Engineer: The target is an ArsR family transcriptional regulator from Actinomycetes.

Target sequence: MAPVADLHTVLQALADPVRLEMVRRLAAGGDGPVRCSALYDGVSKSTASHHFKTLREAGITRRSYVDGVVHHTLRRDELEEALPGVVTSIVTALD

Starting minibinder: RRRLSKRTLREIAEALKAILKIAVERGNAEAAKQLLSTVMRVLRRQVRRDDDDDDDDGDGDDDDDDDEDLIRRLERYFQRWLDALLSSS

Structure prediction before any mutation:
């Protein structure tokens, strides 16, 4: 299980334009899981996989499988509880 | 929960600066200002919550005051930096 997200870890994981866009798209998609291919463009699959790993290890997202296809979910409630307003403000700033 | 080291604070500041630059490139000036305010509020809460009710009343732990002063100076730096960046665009 990924560790509890803290401000330092979350900000470092989000200090990248590709990872910020992944999170923006996750936030725009509501609370449900979103398939990997919907969360990036302009980078290779291997680069995207590295970025997803960074987000998961920072406690920002979790991975799941829907019908055998990898999906990601923003850990929205956990992030808001631990860091009130932070991820919401970041997403708003990217809109 | 631990006290903020200067190294951790510097790393937070560098990451926040990178995120704010991206927000400004997107043209979201008000949201960038709100993000700065929100991050600083979370930082200040993290620094203050340890020692307000310490049962050691005579504790001369001056380092806590230094942390709040550092955060306050950092916030002023970011406010000026962000205002300058938005004015030049």
């Amino acid at each position: 299980m990924a560790p509890v997200a803290d401000l330092h870890t979350v900000l470092q994981a989000l200090a990248d334009p590709v990872r910020l866009e992944m999170v923006r798209r996750l936030a725009a998609g509501g609370d449900g899981p979103v398939r990997c291919s919907a969360l990036y463009d302009g980078v290779s699959k291997s680069t995207a996989s590295h970025h997803f790993k960074t987000l998961r290890e920072a406690g920002i997202t979790r991975r799941s499988y829907v019908d055998g296809v990898v999906h990601h979910t923003l850990r929205r409630d956990e992030l808001e509880e631990a860091l009130p307003g932070v991820v919401t403000s970041i997403v708003t700033a990217l809109d | 929960r631990r006290r903020l080291s200067k190294r951790t604070l510097r790393e937070i500041a560098e990451a926040l600066k990178a995120i704010l630059k991206i927000a400004v490139e997107r043209g979201n000036a008000e949201a960038a200002k709100q993000l700065l305010s929100t991050v600083m509020r979370v930082l200040r809460r993290q620094v203050r919550r340890d020692d307000d009710d310490d049962d050691d009343d005579g504790d001369g732990d001056d380092d806590d005051d230094d942390d709040e002063d550092l955060i306050r100076r950092l916030e002023r730096y970011f406010q000026r930096w962000l205002d300058a960046l938005l004015s030049s665009s």

Analyst: All structures here, and all verdicts on whether binding rises, falls or holds, are computed rather than measured.

Engineer: The first trial is S5T+R7E+E11I+N28K. Does it qualify as a predicted improvement?

Analyst: It doesn't; predicted binding is flat. In the binder's first helix, Ile11 gives up glutamate's hydrogen bond to target His8 but lies against both His8 and Gln12. In the binder's loop, Lys28 moves a backbone hydrogen bond from target Ala93 to Asp95. Positions 5 and 7 make no lasting contact.

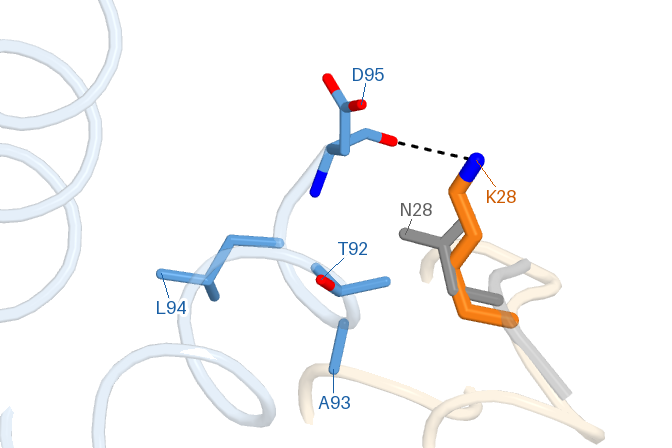
N28K beside target Ala93 and Asp95, with the old side chain gray, the new one orange and target residues blue. Throughout, dashed lines are the polar contacts of just the one model drawn; some don't hold up in repeat predictions, and the text doesn't count them.

Engineer: Does E11I+D67E weaken or strengthen modelled binding?

Analyst: Neither; it's steady. Ile11 again trades a hydrogen bond for wider nonpolar contact, perhaps an even exchange. Position 67, in the binder's third helix, stays off the interface.

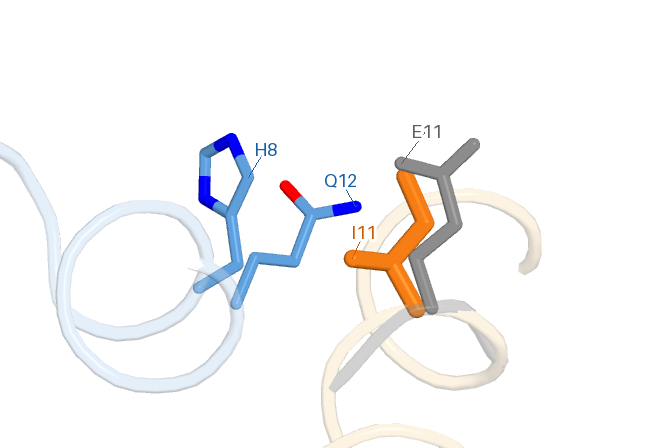
E11I with target His8 and Gln12.

Engineer: Tighter or looser predicted binding after I19L+L35F?

Analyst: Neither, really. Binder Leu19 fills isoleucine's place among target Leu11, Leu14, Ala15, Leu20 and Ile90. On the second helix, Phe35 keeps target Ser89 and Ile90 and adds Leu11 and Val86. This greasy patch seems to accept the extra bulk without rewarding it.

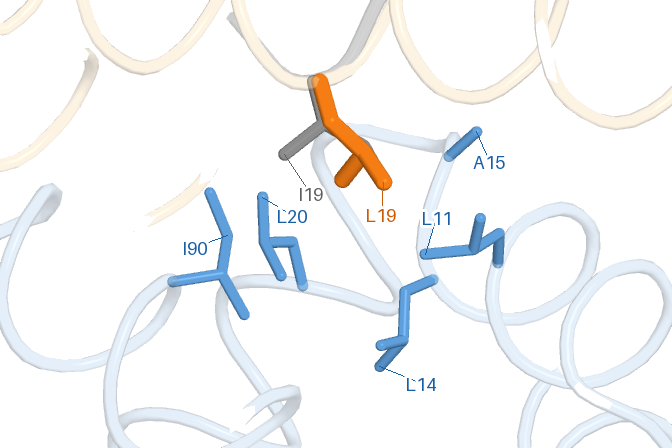
I19L among target Leu11, Leu14, Ala15, Leu20 and Ile90.

Engineer: Does T8V+E11I+A15S+A18T do anything to binding at all?

Analyst: Yes, it strengthens it in the prediction, and this becomes the incumbent. Along the binder's first helix, Val8 keeps threonine's contact with target His8, and Ile11 covers His8 and Gln12. Ser15 stays against target Leu11 and adds a hydrogen bond to the Gln12 backbone, while Thr18 rests on target Ala15, which alanine only grazed. A closer fit along this helix may explain the gain, but no single edit can take the credit.

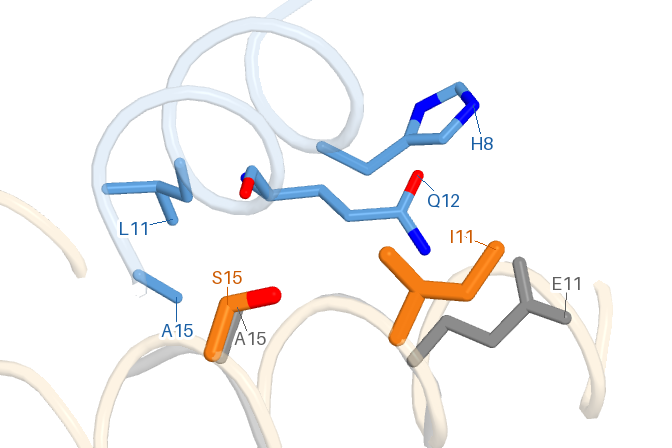
A15S and E11I with target His8, Leu11, Gln12 and Ala15.

Engineer: Does A23N+R26Y count as a computed gain over that incumbent?

Analyst: It doesn't; predicted binding goes down. Late in the first helix, binder Arg26 forms a salt bridge with target Glu21 and a hydrogen bond to the Leu94 backbone, despite the like charge of target Arg24 nearby. Uncharged tyrosine loses both and only brushes Pro17. Asn23 also gives up alanine's contact with target Ala93, so either edit could contribute.

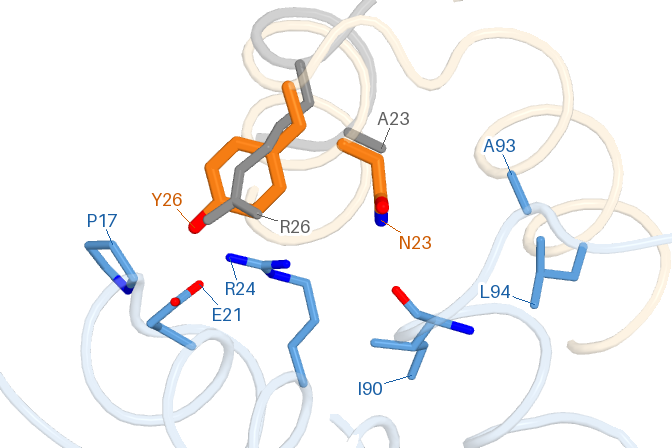
R26Y and A23N near target Pro17, Glu21, Ala93 and Leu94.

Engineer: Is I22V+V42I expected to weaken or strengthen binding?

Analyst: Neither; it holds. The smaller Val22, in the binder's first helix, keeps target Leu20 but loses Pro17. Ile42, in the second, keeps target Leu7 and exchanges Val86 for Leu83 and Pro84. Both remain branched and nonpolar, which probably suits these surfaces.

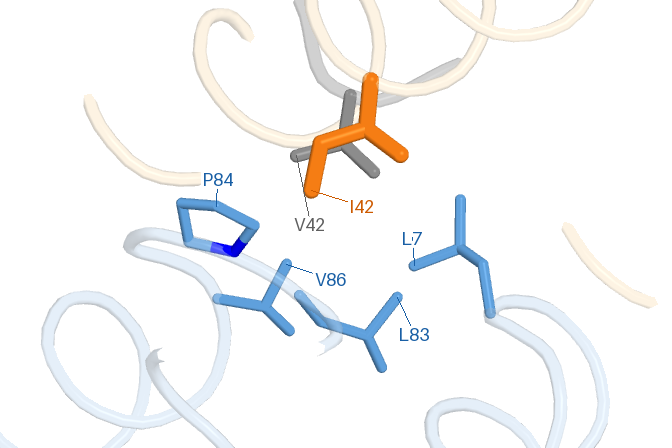
V42I with target Leu7, Leu83, Pro84 and Val86.

Engineer: Tighter or looser in the model after R41L+L43N?

Analyst: Looser, and the contacts hardly explain it. On the binder's second helix, position 41 loses only a glancing touch on target Pro84, and Asn43 still meets Leu7. A polar amide may be a poorer partner for that leucine, or may support the helix less well.

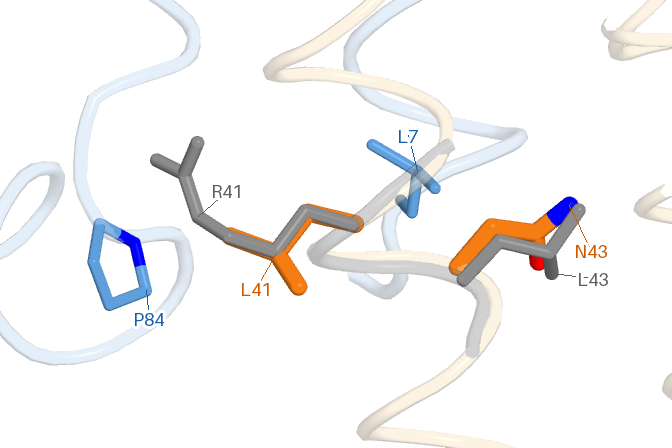
L43N and R41L near target Leu7 and Pro84.

Engineer: Does I22V+Q46A+D50A+D55G change predicted binding at all?

Analyst: Not really, it's neutral. Binder Val22 again loses target Pro17. Ala46 drops glutamine's faint contacts with target Leu7 and Leu83, and positions 50 and 55 lie in the binder's acidic loop, with no lasting target contact.

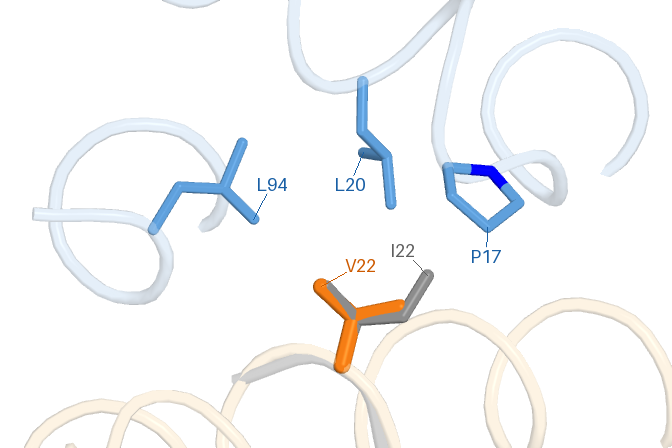
I22V near target Pro17, Leu20 and Leu94.

Engineer: I only want predicted improvements. Does R41T+L43Y qualify?

Analyst: It doesn't; modelled binding is flat. Thr41 leaves target Pro84, Tyr43 takes over leucine's contact with Leu7, and binder Thr38 loses its hydrogen bond to target Ser89. So Arg41 looks dispensable, which casts suspicion on Asn43 in the earlier pair. Tyrosine's ring offers nonpolar surface that asparagine lacks.

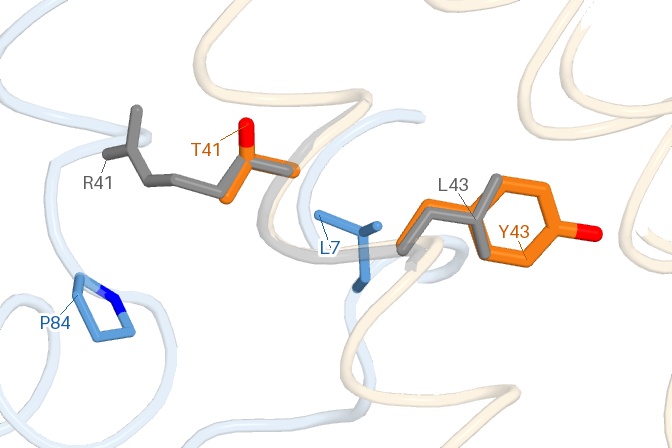
L43Y and R41T near target Leu7 and Pro84.

Engineer: Does I11T+I12M+V39Q+V42I weaken or strengthen computed binding?

Analyst: It weakens it greatly. Binder Thr11 loses target His8, while Met12 adds Leu7 and Ile42 adds Gly85. On the second helix, Gln39 abandons valine's contact with target Leu11 and hydrogen-bonds to Ser89 and the Val86 backbone. Binder Thr38 loses its hold on both of those, and Leu43 leaves target Leu7. A polar group intruding into the hydrophobic interface is a plausible cause, though it isn't isolated.

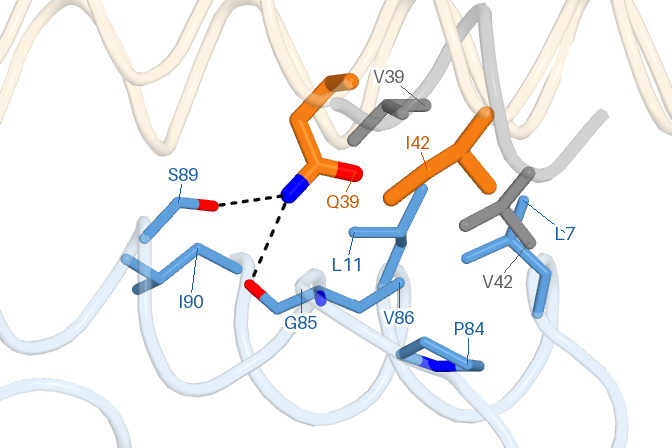
V42I and V39Q near target Leu7, Leu11, Val86 and Ser89.

Engineer: Tighter or looser predicted binding after N28K+F78L?

Analyst: Tighter, making this the incumbent. Binder Lys28 keeps touching target Ala93 and reaches Asp95, shifting the backbone hydrogen bond there; its positive charge may suit that acidic end of the chain. Binder Val42 also gains target Leu83. Position 78, in the third helix, has no lasting target contact but could act through the fold. N28K appeared in a neutral combination earlier, so the credit stays with the pair.

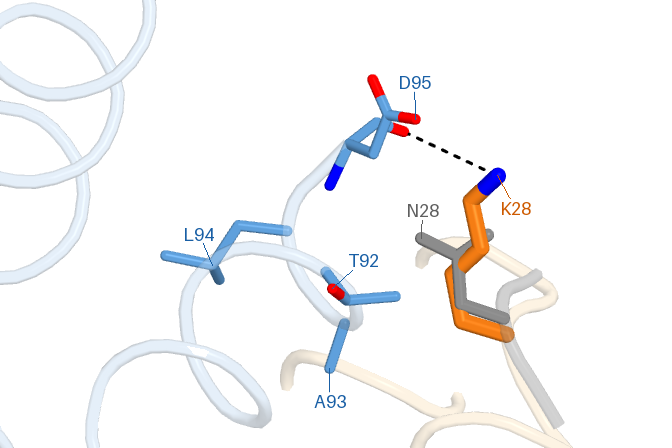
N28K with target Thr92, Ala93, Leu94 and Asp95.

Engineer: Does I22V+E75Q do anything to modelled binding?

Analyst: Not really. Binder Val22 holds target Leu20 without Pro17, and Val42 slips off Leu83. Position 75, in the third helix, is off the interface either way.

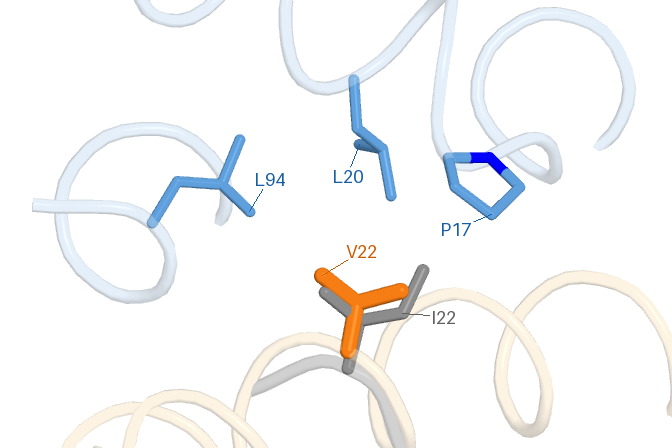
I22V beside target Pro17 and Leu20.

Engineer: Does R1S+D59G make the cut as a predicted gain?

Analyst: No; expected binding is level. Both sit in binder loops, and neither keeps contact with the target before or after.

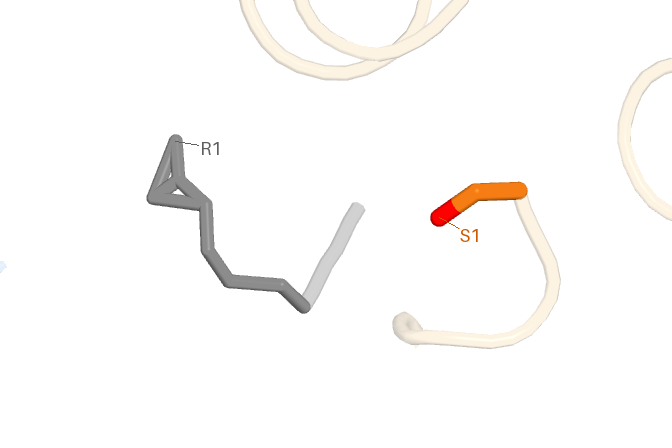
R1S, with the old binder laid onto the new pose and no target residue close enough to draw.

Engineer: Is binding modelled as weaker or stronger with I22V+Q46L?

Analyst: Neither; it's steady. This time binder Val22 reaches both target Pro17 and Leu20. Leu46 settles on target Leu7, which glutamine only skimmed, but binder Val42 loses Leu7, Leu83 and Pro84. Nonpolar contact seems to be redistributed rather than added.

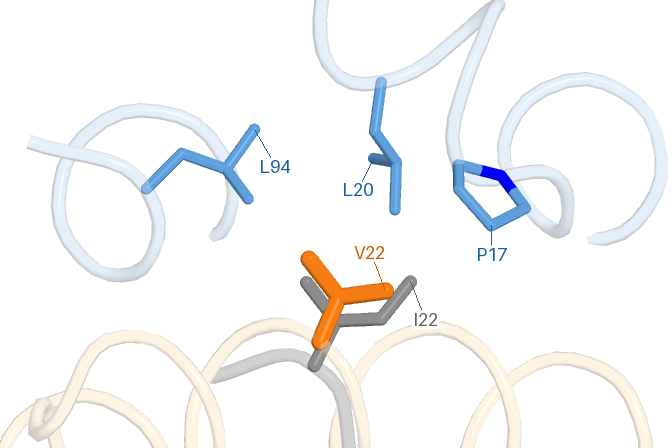
I22V with target Pro17, Leu20 and Leu94.

Engineer: Tighter or looser after I11Q+I12L+R26H+K28I?

Analyst: Much looser, as predicted binding goes. Binder Gln11 swaps isoleucine's packing on target His8 and Gln12 for a hydrogen bond to Gln12, while Leu12 adds Leu7. His26 still touches target Leu94 but loses that backbone hydrogen bond and the Glu21 salt bridge. Ile28 cannot hydrogen-bond through its side chain and only grazes Ala93 and Asp95. Losing both polar anchors together may explain much of the drop.

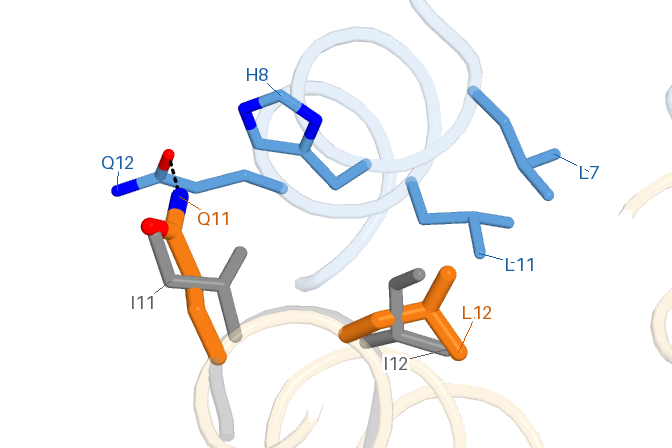
I12L and I11Q with target Leu7, His8, Leu11 and Gln12.

Engineer: Does I11L+I12V+R41N+L43N affect predicted binding at all?

Analyst: Yes, it weakens it. Binder Leu11 keeps target His8 but loses Gln12, and Val12 adds Leu7. Asn41 leaves target Pro84, as does binder Val42, and Asn43 scarcely reaches Leu7. Asparagine at 43 again accompanies a decline, though never as the only edit.

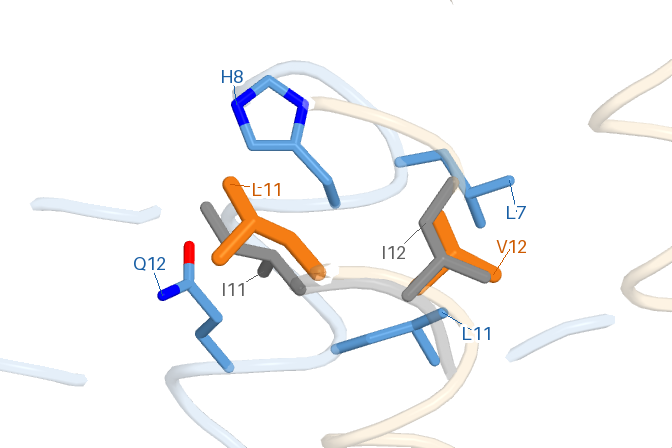
I12V and I11L with target Leu7, His8, Leu11 and Gln12.

Engineer: Which design comes out best overall?

Analyst: The incumbent carrying T8V+E11I+A15S+A18T and N28K+F78L. It has a confidently modelled interface and is predicted to bind better than the start.

Final sequence: RRRLSKRVLRIIAESLKTILKIAVERGKAEAAKQLLSTVMRVLRRQVRRDDDDDDDDGDGDDDDDDDEDLIRRLERYLQRWLDALLSSS

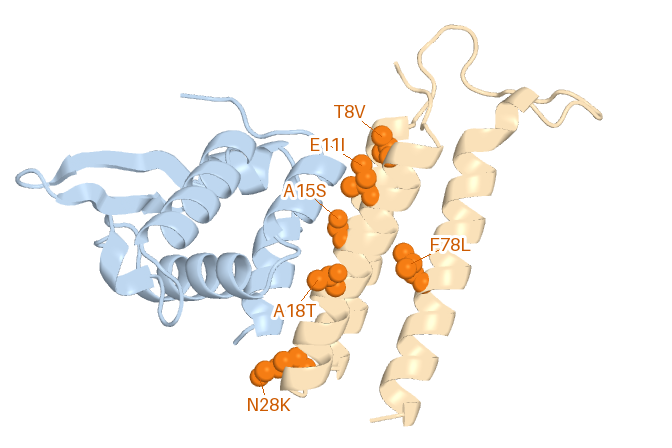
The whole final complex, with the target pale blue, the binder pale orange and side chains that differ from the start as orange spheres.

Engineer: What does this target want from a binder?

Analyst: The predictions favor two largely nonpolar helical faces. On the binder's first helix, Val8, Ile11 and Ile12 cover target His8, Leu11 and Gln12, with small Ser15 and Thr18 alongside. Isoleucine or leucine at 19 and isoleucine or valine at 22 fit the patch around target Leu20. On the second, hydrophobic side chains at 35, 39, 42 and 43, together with Thr38, cover target Leu7, Leu11, Val86 and Ile90.

At the edge, the predictions favor binder Arg26 for target Glu21 and the Leu94 backbone, and Lys28 for Asp95. They disfavor combinations that remove those anchors, or that put glutamine at 39 or asparagine at 43. Extra bulk at 35 and edits to the acidic loop bring no predicted gain.